A phenylalanine flanked by leucines and lysines marked one end of the binding site on the target, a PadR N-terminal domain-containing transcription regulator from Bacillales. From that ring, the mostly helical site ran past a tryptophan to a short loop.

Target sequence: MSLQIFILGVLYSGNHHPYDIKKMFKKDNLEDIHTITDGTLYYNFDVLLKKECIEKISVTRDVNRPEKTTYGITDKGRETLQQGIYNSFKQLKDIPSLYSPTIFLKYVDKNKVAFLIEEGIEKFQGQLERNLLEWEVIQHEAPQSAHLIQEHVLNQKRLELDWLKKLLAYVQTL

The starting design was a three-helix minibinder of 63 residues: SNEEIKEQLKGLSQDEKIEKLLELVKERKEETGDNSLNSEFIDSMLLIISFIVMEKEKEREQQ

Here is the predicted structure of the unmutated complex.
């Protein structure tokens, strides 16, 4: 999952310190799903800052406390978020990589996302049909261990396809 | 397309079909690449077919 999409999505609706993002992951136990460290989080803020996708809004300097920087999203950042969401649905790396794009669908063109999901479903269904044809040819020569592998793969892939279909239906309600 | 695959397999013996499918799955892997939902289909099928081909080669060497 792109941590940058999540950061930009959160900043789309308001200015934040990087610690606010960390608290969201810690409070909701998202750290187990996403490997996030302080180093990774601040690194991605620095990358986004250098890309001019975010900007420093305020810097608090207190003699007794560490410096605090609040960031805001820029117009370039909003564009980057939108293109990142579209690219995630175009690439379909894995289902978890779609979670942040899905949460932030309100910031993008829903018709474009629906088209990308439909295109992905068609390609995925074609691969599933190809896999089933290949299995039909070889199944009687496959050992029992291969039957266990194939059963698991098909179950996993049917679940993923079902999720994409449900996501498409959800997008179409927006 | 599946029709193209079926045509390529037409008239082949079972052993020849398995060898042809191994070729076609390798081609699909190169076209699809890694790190996508679709690559998991391809990787599992490649493993299974490669094992079947290997076992058939051992059987021929023993005969």
């Amino acid at each position: 999952m792109s941590l940058q999409i999540f950061i930009l999505g959160v900043l789309y609706s308001g200015n934040h310190h990087p610690y606010d993002i960390k608290k969201m992951f810690k409070k909701d136990n998202l750290e187990d799903i996403h490997t996030i460290t302080d180093g990774t989080l601040y690194y991605n803020f620095d990358v986004l800052l250098k890309k001019e996708c975010i900007e420093k809004i305020s810097v608090t300097r207190d003699v007794n406390r560490p410096e605090k920087t609040t960031y805001g999203i820029t117009d370039k950042g909003r564009e980057t978020l939108q293109q990142g969401i579209y690219n995630s649905f175009k690439q379909l790396k894995d289902i978890p990589s779609l979670y942040s794009p899905t949460i932030f669908l309100k910031y993008v063109d829903k018709n474009k996302v629906a088209f990308l999901i439909e295109e992905g479903i068609e390609k995925f269904q074609g691969q599933l049909e190809r896999n089933l044809l290949e299995w039909e040819v070889i199944q009687h020569e496959a050992p029992q261990s291969a039957h266990l592998i194939q059963e698991h793969v098909l179950n996993q892939k049917r679940l993923e396809l079902d999720w994409l279909k449900k996501l498409l239906a959800y997008v179409q309600t927006l | 397309s599946n029709e193209e695959i079926k045509e390529q397999l037409k008239g082949l013996s079972q052993d020849e079909k398995i060898e042809k499918l191994l070729e076609l799955v390798k081609e699909r892997k190169e076209e699809t690449g890694d790190n996508s939902l679709n690559s998991e289909f391809i990787d599992s099928m490649l493993l299974i077919i490669s094992f079947i081909v290997m076992e058939k080669e051992k059987e021929r060497e023993q005969q």

Binder helices 1 and 2 lay along the target between Q127 and E141. The following binder loop met target L92 and K93, and helix 3 stretched from the target's phenylalanine, F124, to P143. All structures and outcomes here were computed, and none was measured in an experiment. Each mutant was made from the best design so far and compared with it.

## Mutant 1: L37I

With L37I, the binder was predicted to bind more tightly, and the mutation was kept. Like leucine, isoleucine in this loop nestled against target L92, I95 and F124, with backbone hydrogen bonds to L92, K93 and K157. It exchanged a contact with target D94 for one with E160. Its branch close to the backbone may have suited the loop's shape.

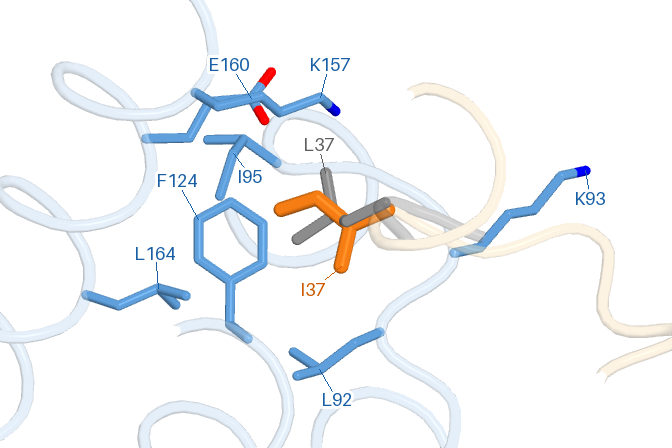
L37I beside target L92, K93, I95 and F124, with the old side chain gray, the new one orange and target residues blue. These views use one predicted model apiece and draw its polar contacts as dashes; the text follows the consensus of the predictions, so the two can differ.

## Mutant 2: K17F+F51Y+I52L

K17F+F51Y+I52L underperformed badly in silico and was discarded. Previously, binder K17 had rested on target V137, F51 on P143, and I52 on I138, E141 and A142. The mutant could not be placed reliably on the target, leaving no new contacts to explain the loss.

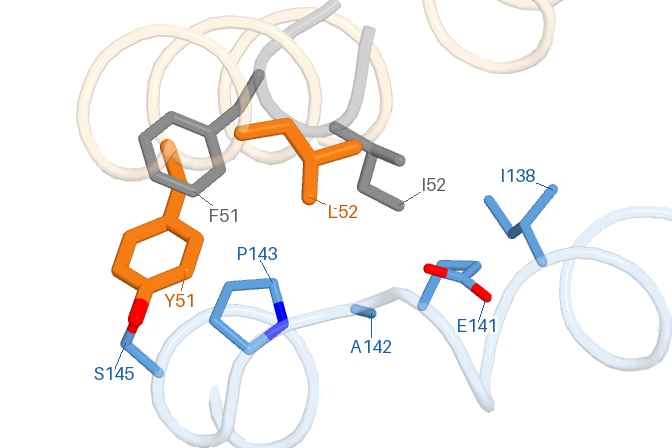
I52L and F51Y near target I138, E141, A142 and P143.

## Mutant 3: V25A+S44N+I49A

The modelled interaction got weaker with V25A+S44N+I49A. In helix 3, alanine at 49 no longer reached target I138, while position 44 still only grazed the target. In helix 2, alanine at 25 lost a faint contact with target E134. Reduced hydrophobic coverage was a plausible cause, although binder I48 now touched I138.

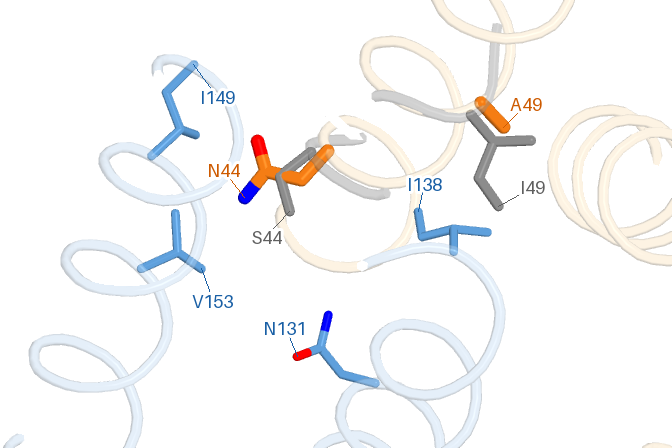
S44N and I49A with target I138, I149 and V153.

## Mutant 4: S36W+M45Y+F51Y

S36W+M45Y+F51Y was predicted to bind more weakly. The loop tryptophan spread over target L92 to I95, F124 and E160, but neighbouring binder I37 lost I95 and its backbone hydrogen bonds to L92 and K93. Binder Y45 gave up target W135, while Y51 stayed on P143. The large ring may have gained its contacts by displacing more useful ones.

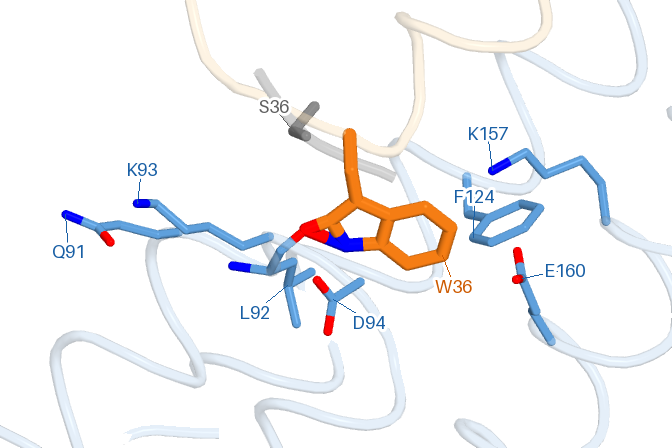
S36W beside target L92, K93, D94 and F124.

## Mutant 5: N2G+L9F+V25F

N2G+L9F+V25F underperformed in silico. The new phenylalanines at 9 and 25 made fuller contact with target V137 and E134, respectively. However, glycine lost the hydrogen bond from binder N2 to the backbone of target E129, binder I5 left target L133, and binder I37 lost its backbone bond to L92. The added bulk may have shifted how the binder sat.

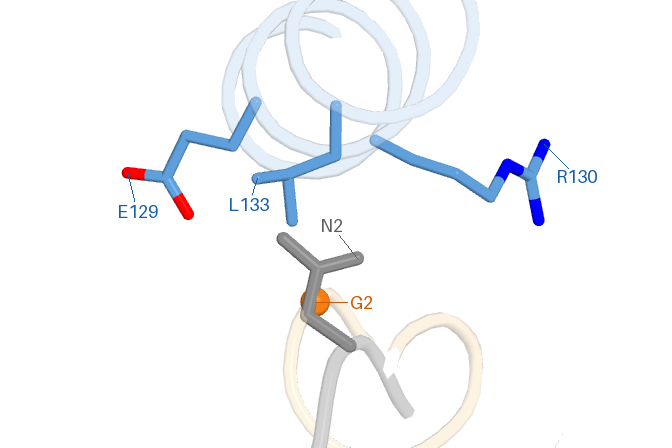
N2G near target E129, R130 and L133.

## Mutant 6: I18L+I37A+F41Y

With I18L+I37A+F41Y, the modelled interaction got much weaker. Binder F41 had filled a pocket formed by target F124, Q127, L128, N131 and K157, whereas tyrosine met only N131 and V153. Alanine at 37 lost target L92, I95, K157 and E160, and position 18 moved from target E141 to I138. A smaller side chain at 37 and a hard-to-bury hydroxyl at 41 may together have loosened this end of the interface.

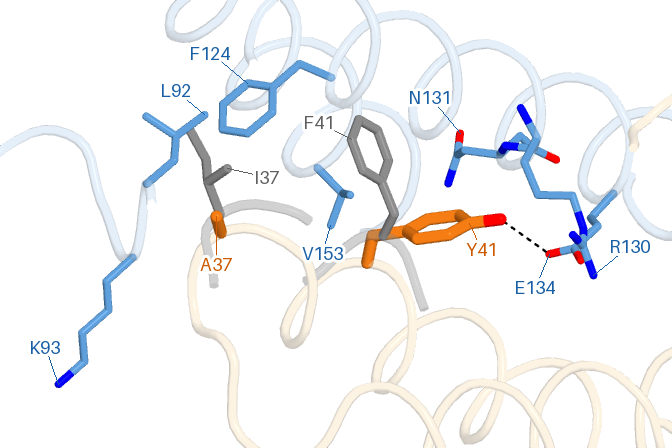
F41Y and I37A with target K93, F124, N131 and V153.

## Mutant 7: L24Q+I37Q+F41D

Weaker binding was predicted for L24Q+I37Q+F41D. Position 24 made no lasting contact before or after. Binder Q37 and D41 merely skimmed the target, both leaving F124, and the backbone hydrogen bonds at 37 disappeared. Polar groups are costly to remove from water, which probably made them poor partners for this hydrophobic patch.

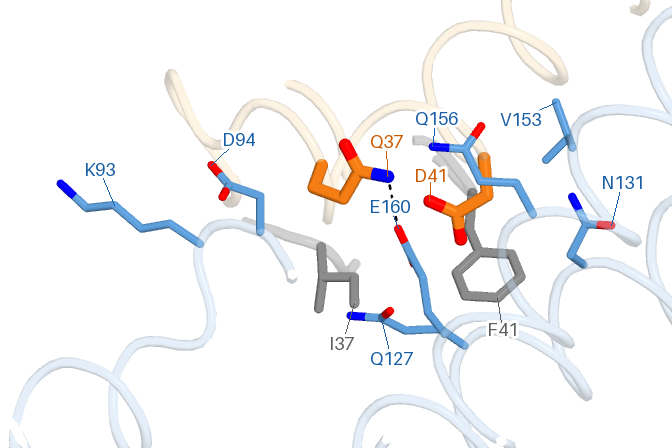
I37Q and F41D near target K93, Q127, N131 and E160.

## Mutant 8: L21F+N38L+F51M

L21F+N38L+F51M underperformed the best design so far in silico. Phenylalanine at 21 covered target E134 and V137, just as leucine had. Binder L38 traded target Q127 for K123, and M51 only brushed P143. Binder I37 also lost target I95 and E160, and E40 lost its hydrogen bond to Q156, so no single cause stood out.

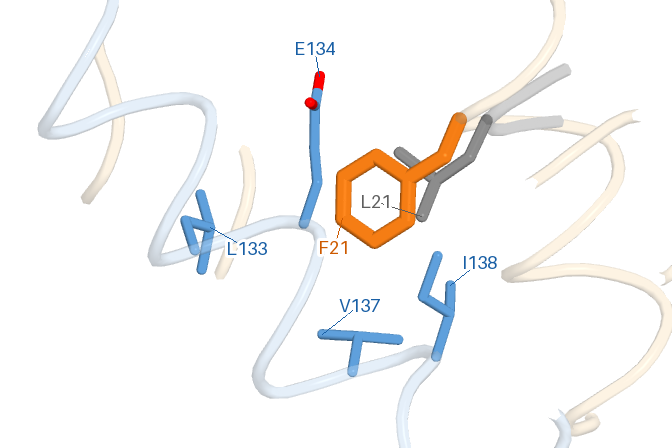
L21F beside target E134 and V137.

## Mutant 9: L21S+R28Q+F51L

L21S+R28Q+F51L was predicted to bind far more weakly. Serine at 21 scarcely reached target E134 and V137, and leucine at 51 came away from target P143. Glutamine at 28 lost the salt bridge to target E134 but hydrogen-bonded to N131. Poorer packing on both helices 2 and 3 may have outweighed the new polar contacts.

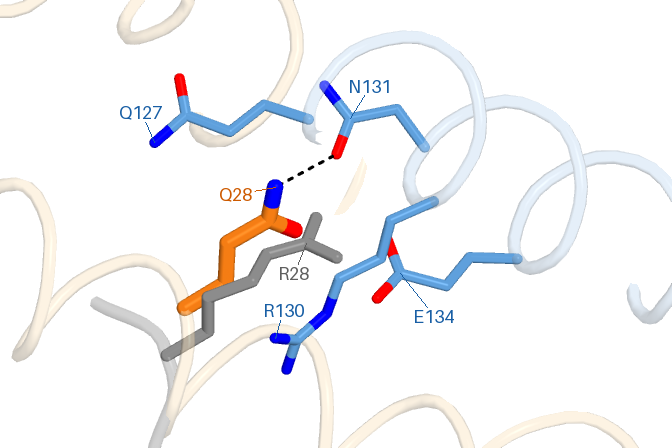
R28Q with target R130, N131 and E134.

## Mutant 10: L21N

L21N alone made the modelled interaction weaker. Asparagine still touched target E134 and V137, and even added a hydrogen bond to the E134 backbone. Elsewhere, binder K17 lost target V137, E40 stopped packing against K157, and F41 lost F124. The added bond apparently could not replace leucine's nonpolar surface next to a valine.

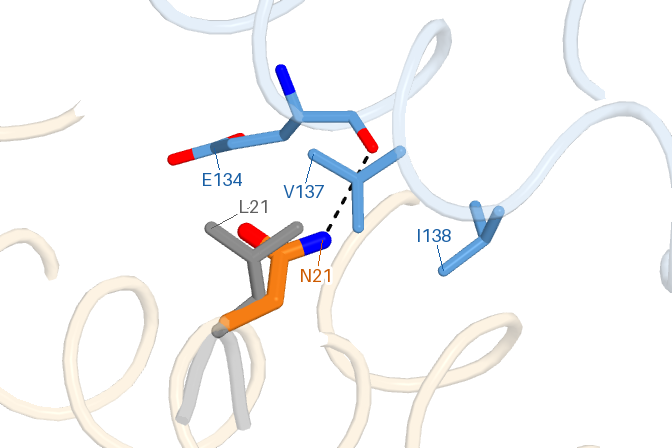
L21N beside target E134, V137 and I138.

## Mutant 11: L21F+F41S+M45A

L21F+F41S+M45A underperformed by a wide margin in silico. No trustworthy arrangement of the complex emerged, so only the old contacts offered clues. Binder F41 had occupied the pocket beside target F124, and M45 had covered target E134, W135 and I138. Shortening both probably hollowed out the interface, though the larger ring at 21 could also have contributed.

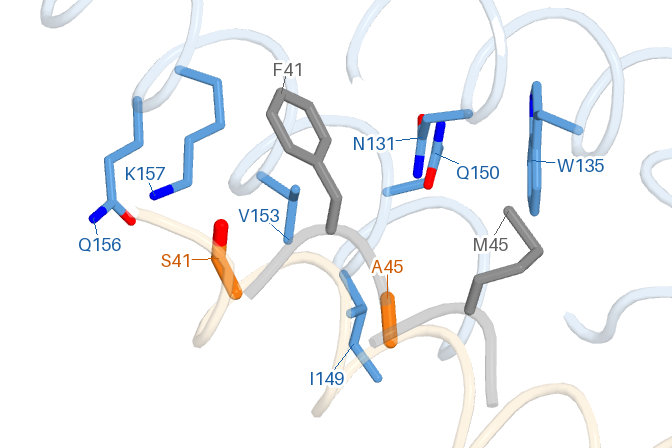
F41S and M45A laid onto the earlier design's pose, near target N131, W135 and K157.

## Mutant 12: N2S+N38T+I42Y

The binder carrying N2S+N38T+I42Y was predicted to bind more weakly. Threonine at 38 preserved the contacts with target F124 and Q127, and tyrosine at 42 added a hydrogen bond to Q127. Serine at 2 lost the bond to the backbone of target E129 and most of its hold on L133. These mixed changes did not clearly explain the result.

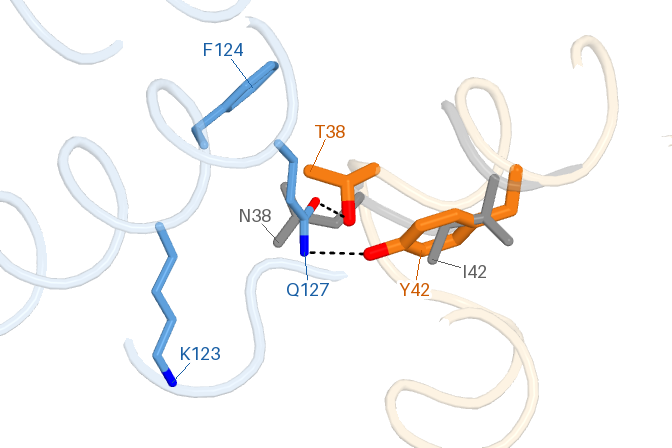
N38T and I42Y with target K123, F124 and Q127.

## Mutant 13: R28L

R28L left the modelled interaction essentially unchanged and was not kept. Arginine in helix 2 had formed a salt bridge with target E134, but also sat near the positive charge of target R130. Leucine lay against Q127 and R130, and the backbone of binder L24 gained a hydrogen bond to R130. The lost attraction and the relieved repulsion may have roughly cancelled.

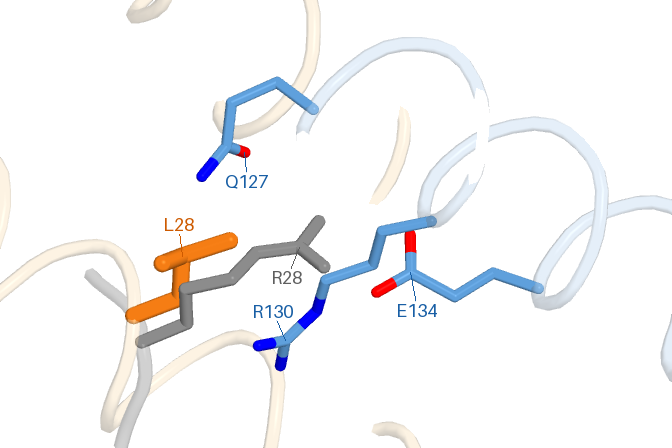
R28L beside target Q127, R130 and E134.

## Mutant 14: N2W+I18M+I49R

Much weaker binding was predicted for N2W+I18M+I49R. Binder N2 had contacted target E129 and L133, I18 had touched E141, and I49 had leaned on I138. The mutant's position on the target was too uncertain to read. Placing a charged arginine against hydrophobic I138 was one possible cause, but it was not tested alone.

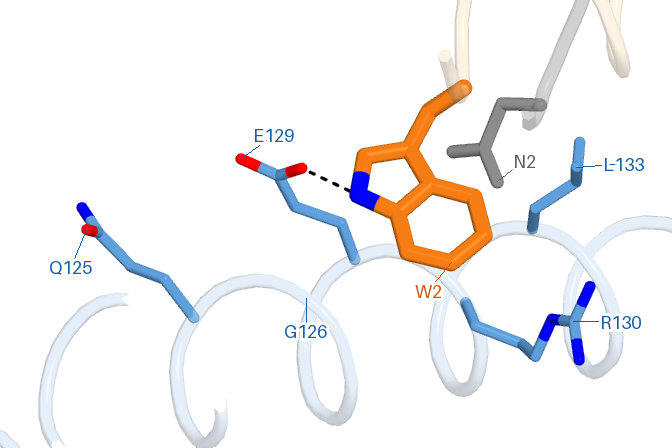
N2W near target E129, R130 and L133.

## Mutant 15: K17R+E40N+S44V

K17R+E40N+S44V weakened the modelled interaction, so the L37I design remained the best so far. Binder R17 stayed on target V137, and V44 settled against V153. Asparagine at 40 still touched target K157, but the salt bridge to it and the hydrogen bond to Q156 were gone. Losing that charge pair seemed the likeliest explanation.

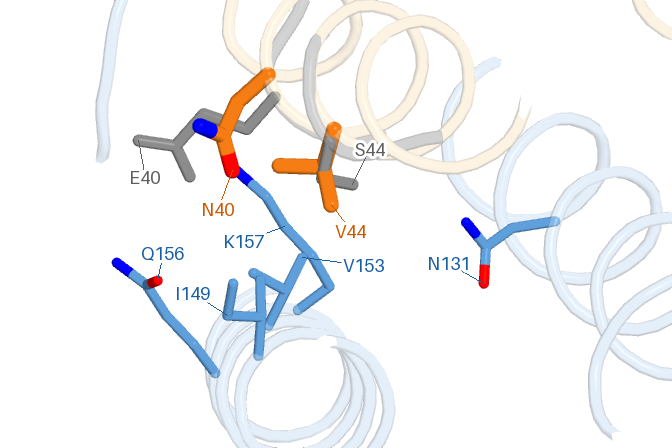
E40N and S44V with target V153, Q156 and K157.

## Mutant 16: K6R+R28N+N35D

K6R+R28N+N35D outperformed the L37I design in silico, and all three mutations were carried forward. Neutral asparagine at 28 gave up the salt bridge to target E134, removed the like charge near R130 and hydrogen-bonded to Q127. Binder R6 remained on target L133, while D35 put a negative charge near target K93, with only slight contact. Better charge matching may have helped, although R28L suggested that neutralizing position 28 was not enough by itself.

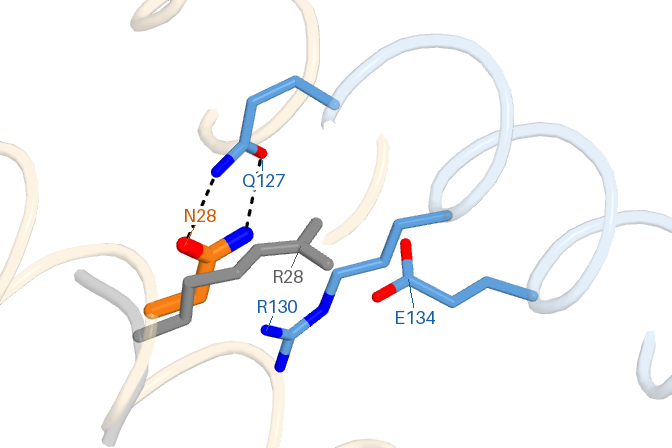
R28N beside target Q127, R130 and E134.

## Mutant 17: I5V+F41L+F51Y

I5V+F41L+F51Y was predicted to bind more tightly and became the best design so far. Leucine at 41 retained the pocket contacts around target F124 and L128, and gained a backbone hydrogen bond to N131. Binder V5 kept target L133 but lost R130, and Y51 kept a ring on P143. Leucine may have fitted the pocket more comfortably, but the credit belonged to the combination.

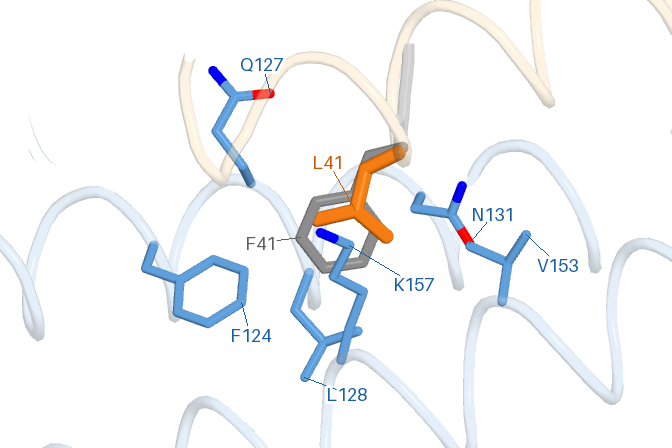
F41L among target F124, Q127, L128, N131 and K157.

## Mutant 18: T32L+E40M+I49W

The modelled interaction got far weaker with T32L+E40M+I49W. Binder L32 pressed against target Q127, and W49 spread from I138 onto E134 and V137. Methionine at 40 lay along target V153, Q156 and K157 without glutamate's salt bridge or hydrogen bond. Broader contact apparently did not repay those lost bonds, and tryptophan may also have been too bulky.

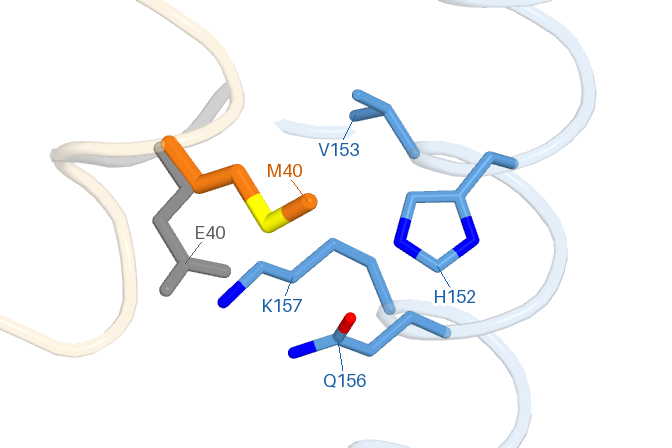
E40M near target V153, Q156 and K157.

## Mutant 19: I52N

I52N underperformed in silico and was set aside. Isoleucine in helix 3 had covered target I138, E141 and A142. Asparagine kept I138 and hydrogen-bonded to the E141 backbone, but lost the packing against E141 and A142. As at position 21, nonpolar coverage seemed to be worth more than a new hydrogen bond.

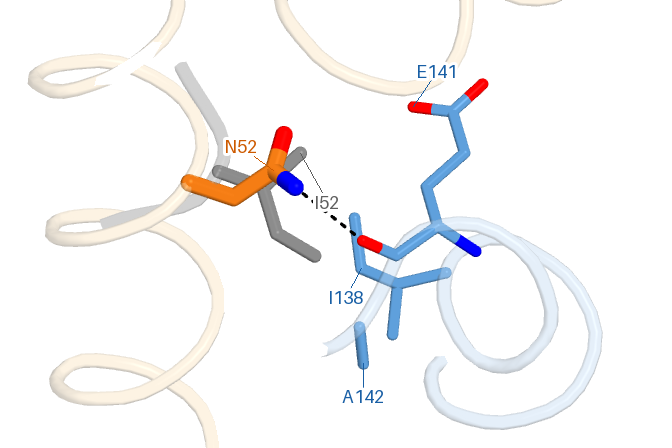
I52N beside target I138, E141 and A142.

## The final design

The overall best was mutant 17, which carried I5V+K6R+R28N+N35D+L37I+F41L+F51Y relative to the start. It was predicted to bind far more tightly than the starting design, with a confidently modelled interface.

Final sequence: SNEEVREQLKGLSQDEKIEKLLELVKENKEETGDDSINSELIDSMLLIISYIVMEKEKEREQQ

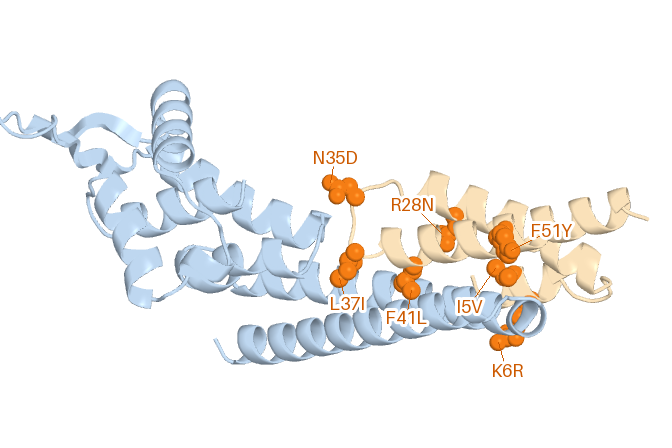
The whole final complex, with the target pale blue, the binder pale orange and side chains that differ from the start as orange spheres.

## What the target wanted

The predictions favored branched hydrophobic side chains around target F124: isoleucine at binder position 37, its backbone bonded to target L92 and K93, and leucine at 41, where phenylalanine also fitted. Beside them, they favored glutamate at 40, paired with target K157 and Q156.

Farther along, the preferred designs kept nonpolar binder L21, M45, I48, I49 and I52 over the surface around target W135, V137 and I138, with an aromatic ring at 51 on P143. Near target R130, binder position 28 did not need its positive charge, and the best design had a neutral hydrogen-bonding residue there.

The predictions disfavored asparagine at 21 or 52, each tested alone. With less certainty, because the mutations came in groups, they disfavored small or polar residues at 37 and 41, an uncharged residue at 40, a bulky ring at 36, and alanine, arginine or tryptophan at 49. Extra contacts generally did not pay in silico when they cost the loop's backbone bonds, the salt bridge to target K157 or the existing hydrophobic fit.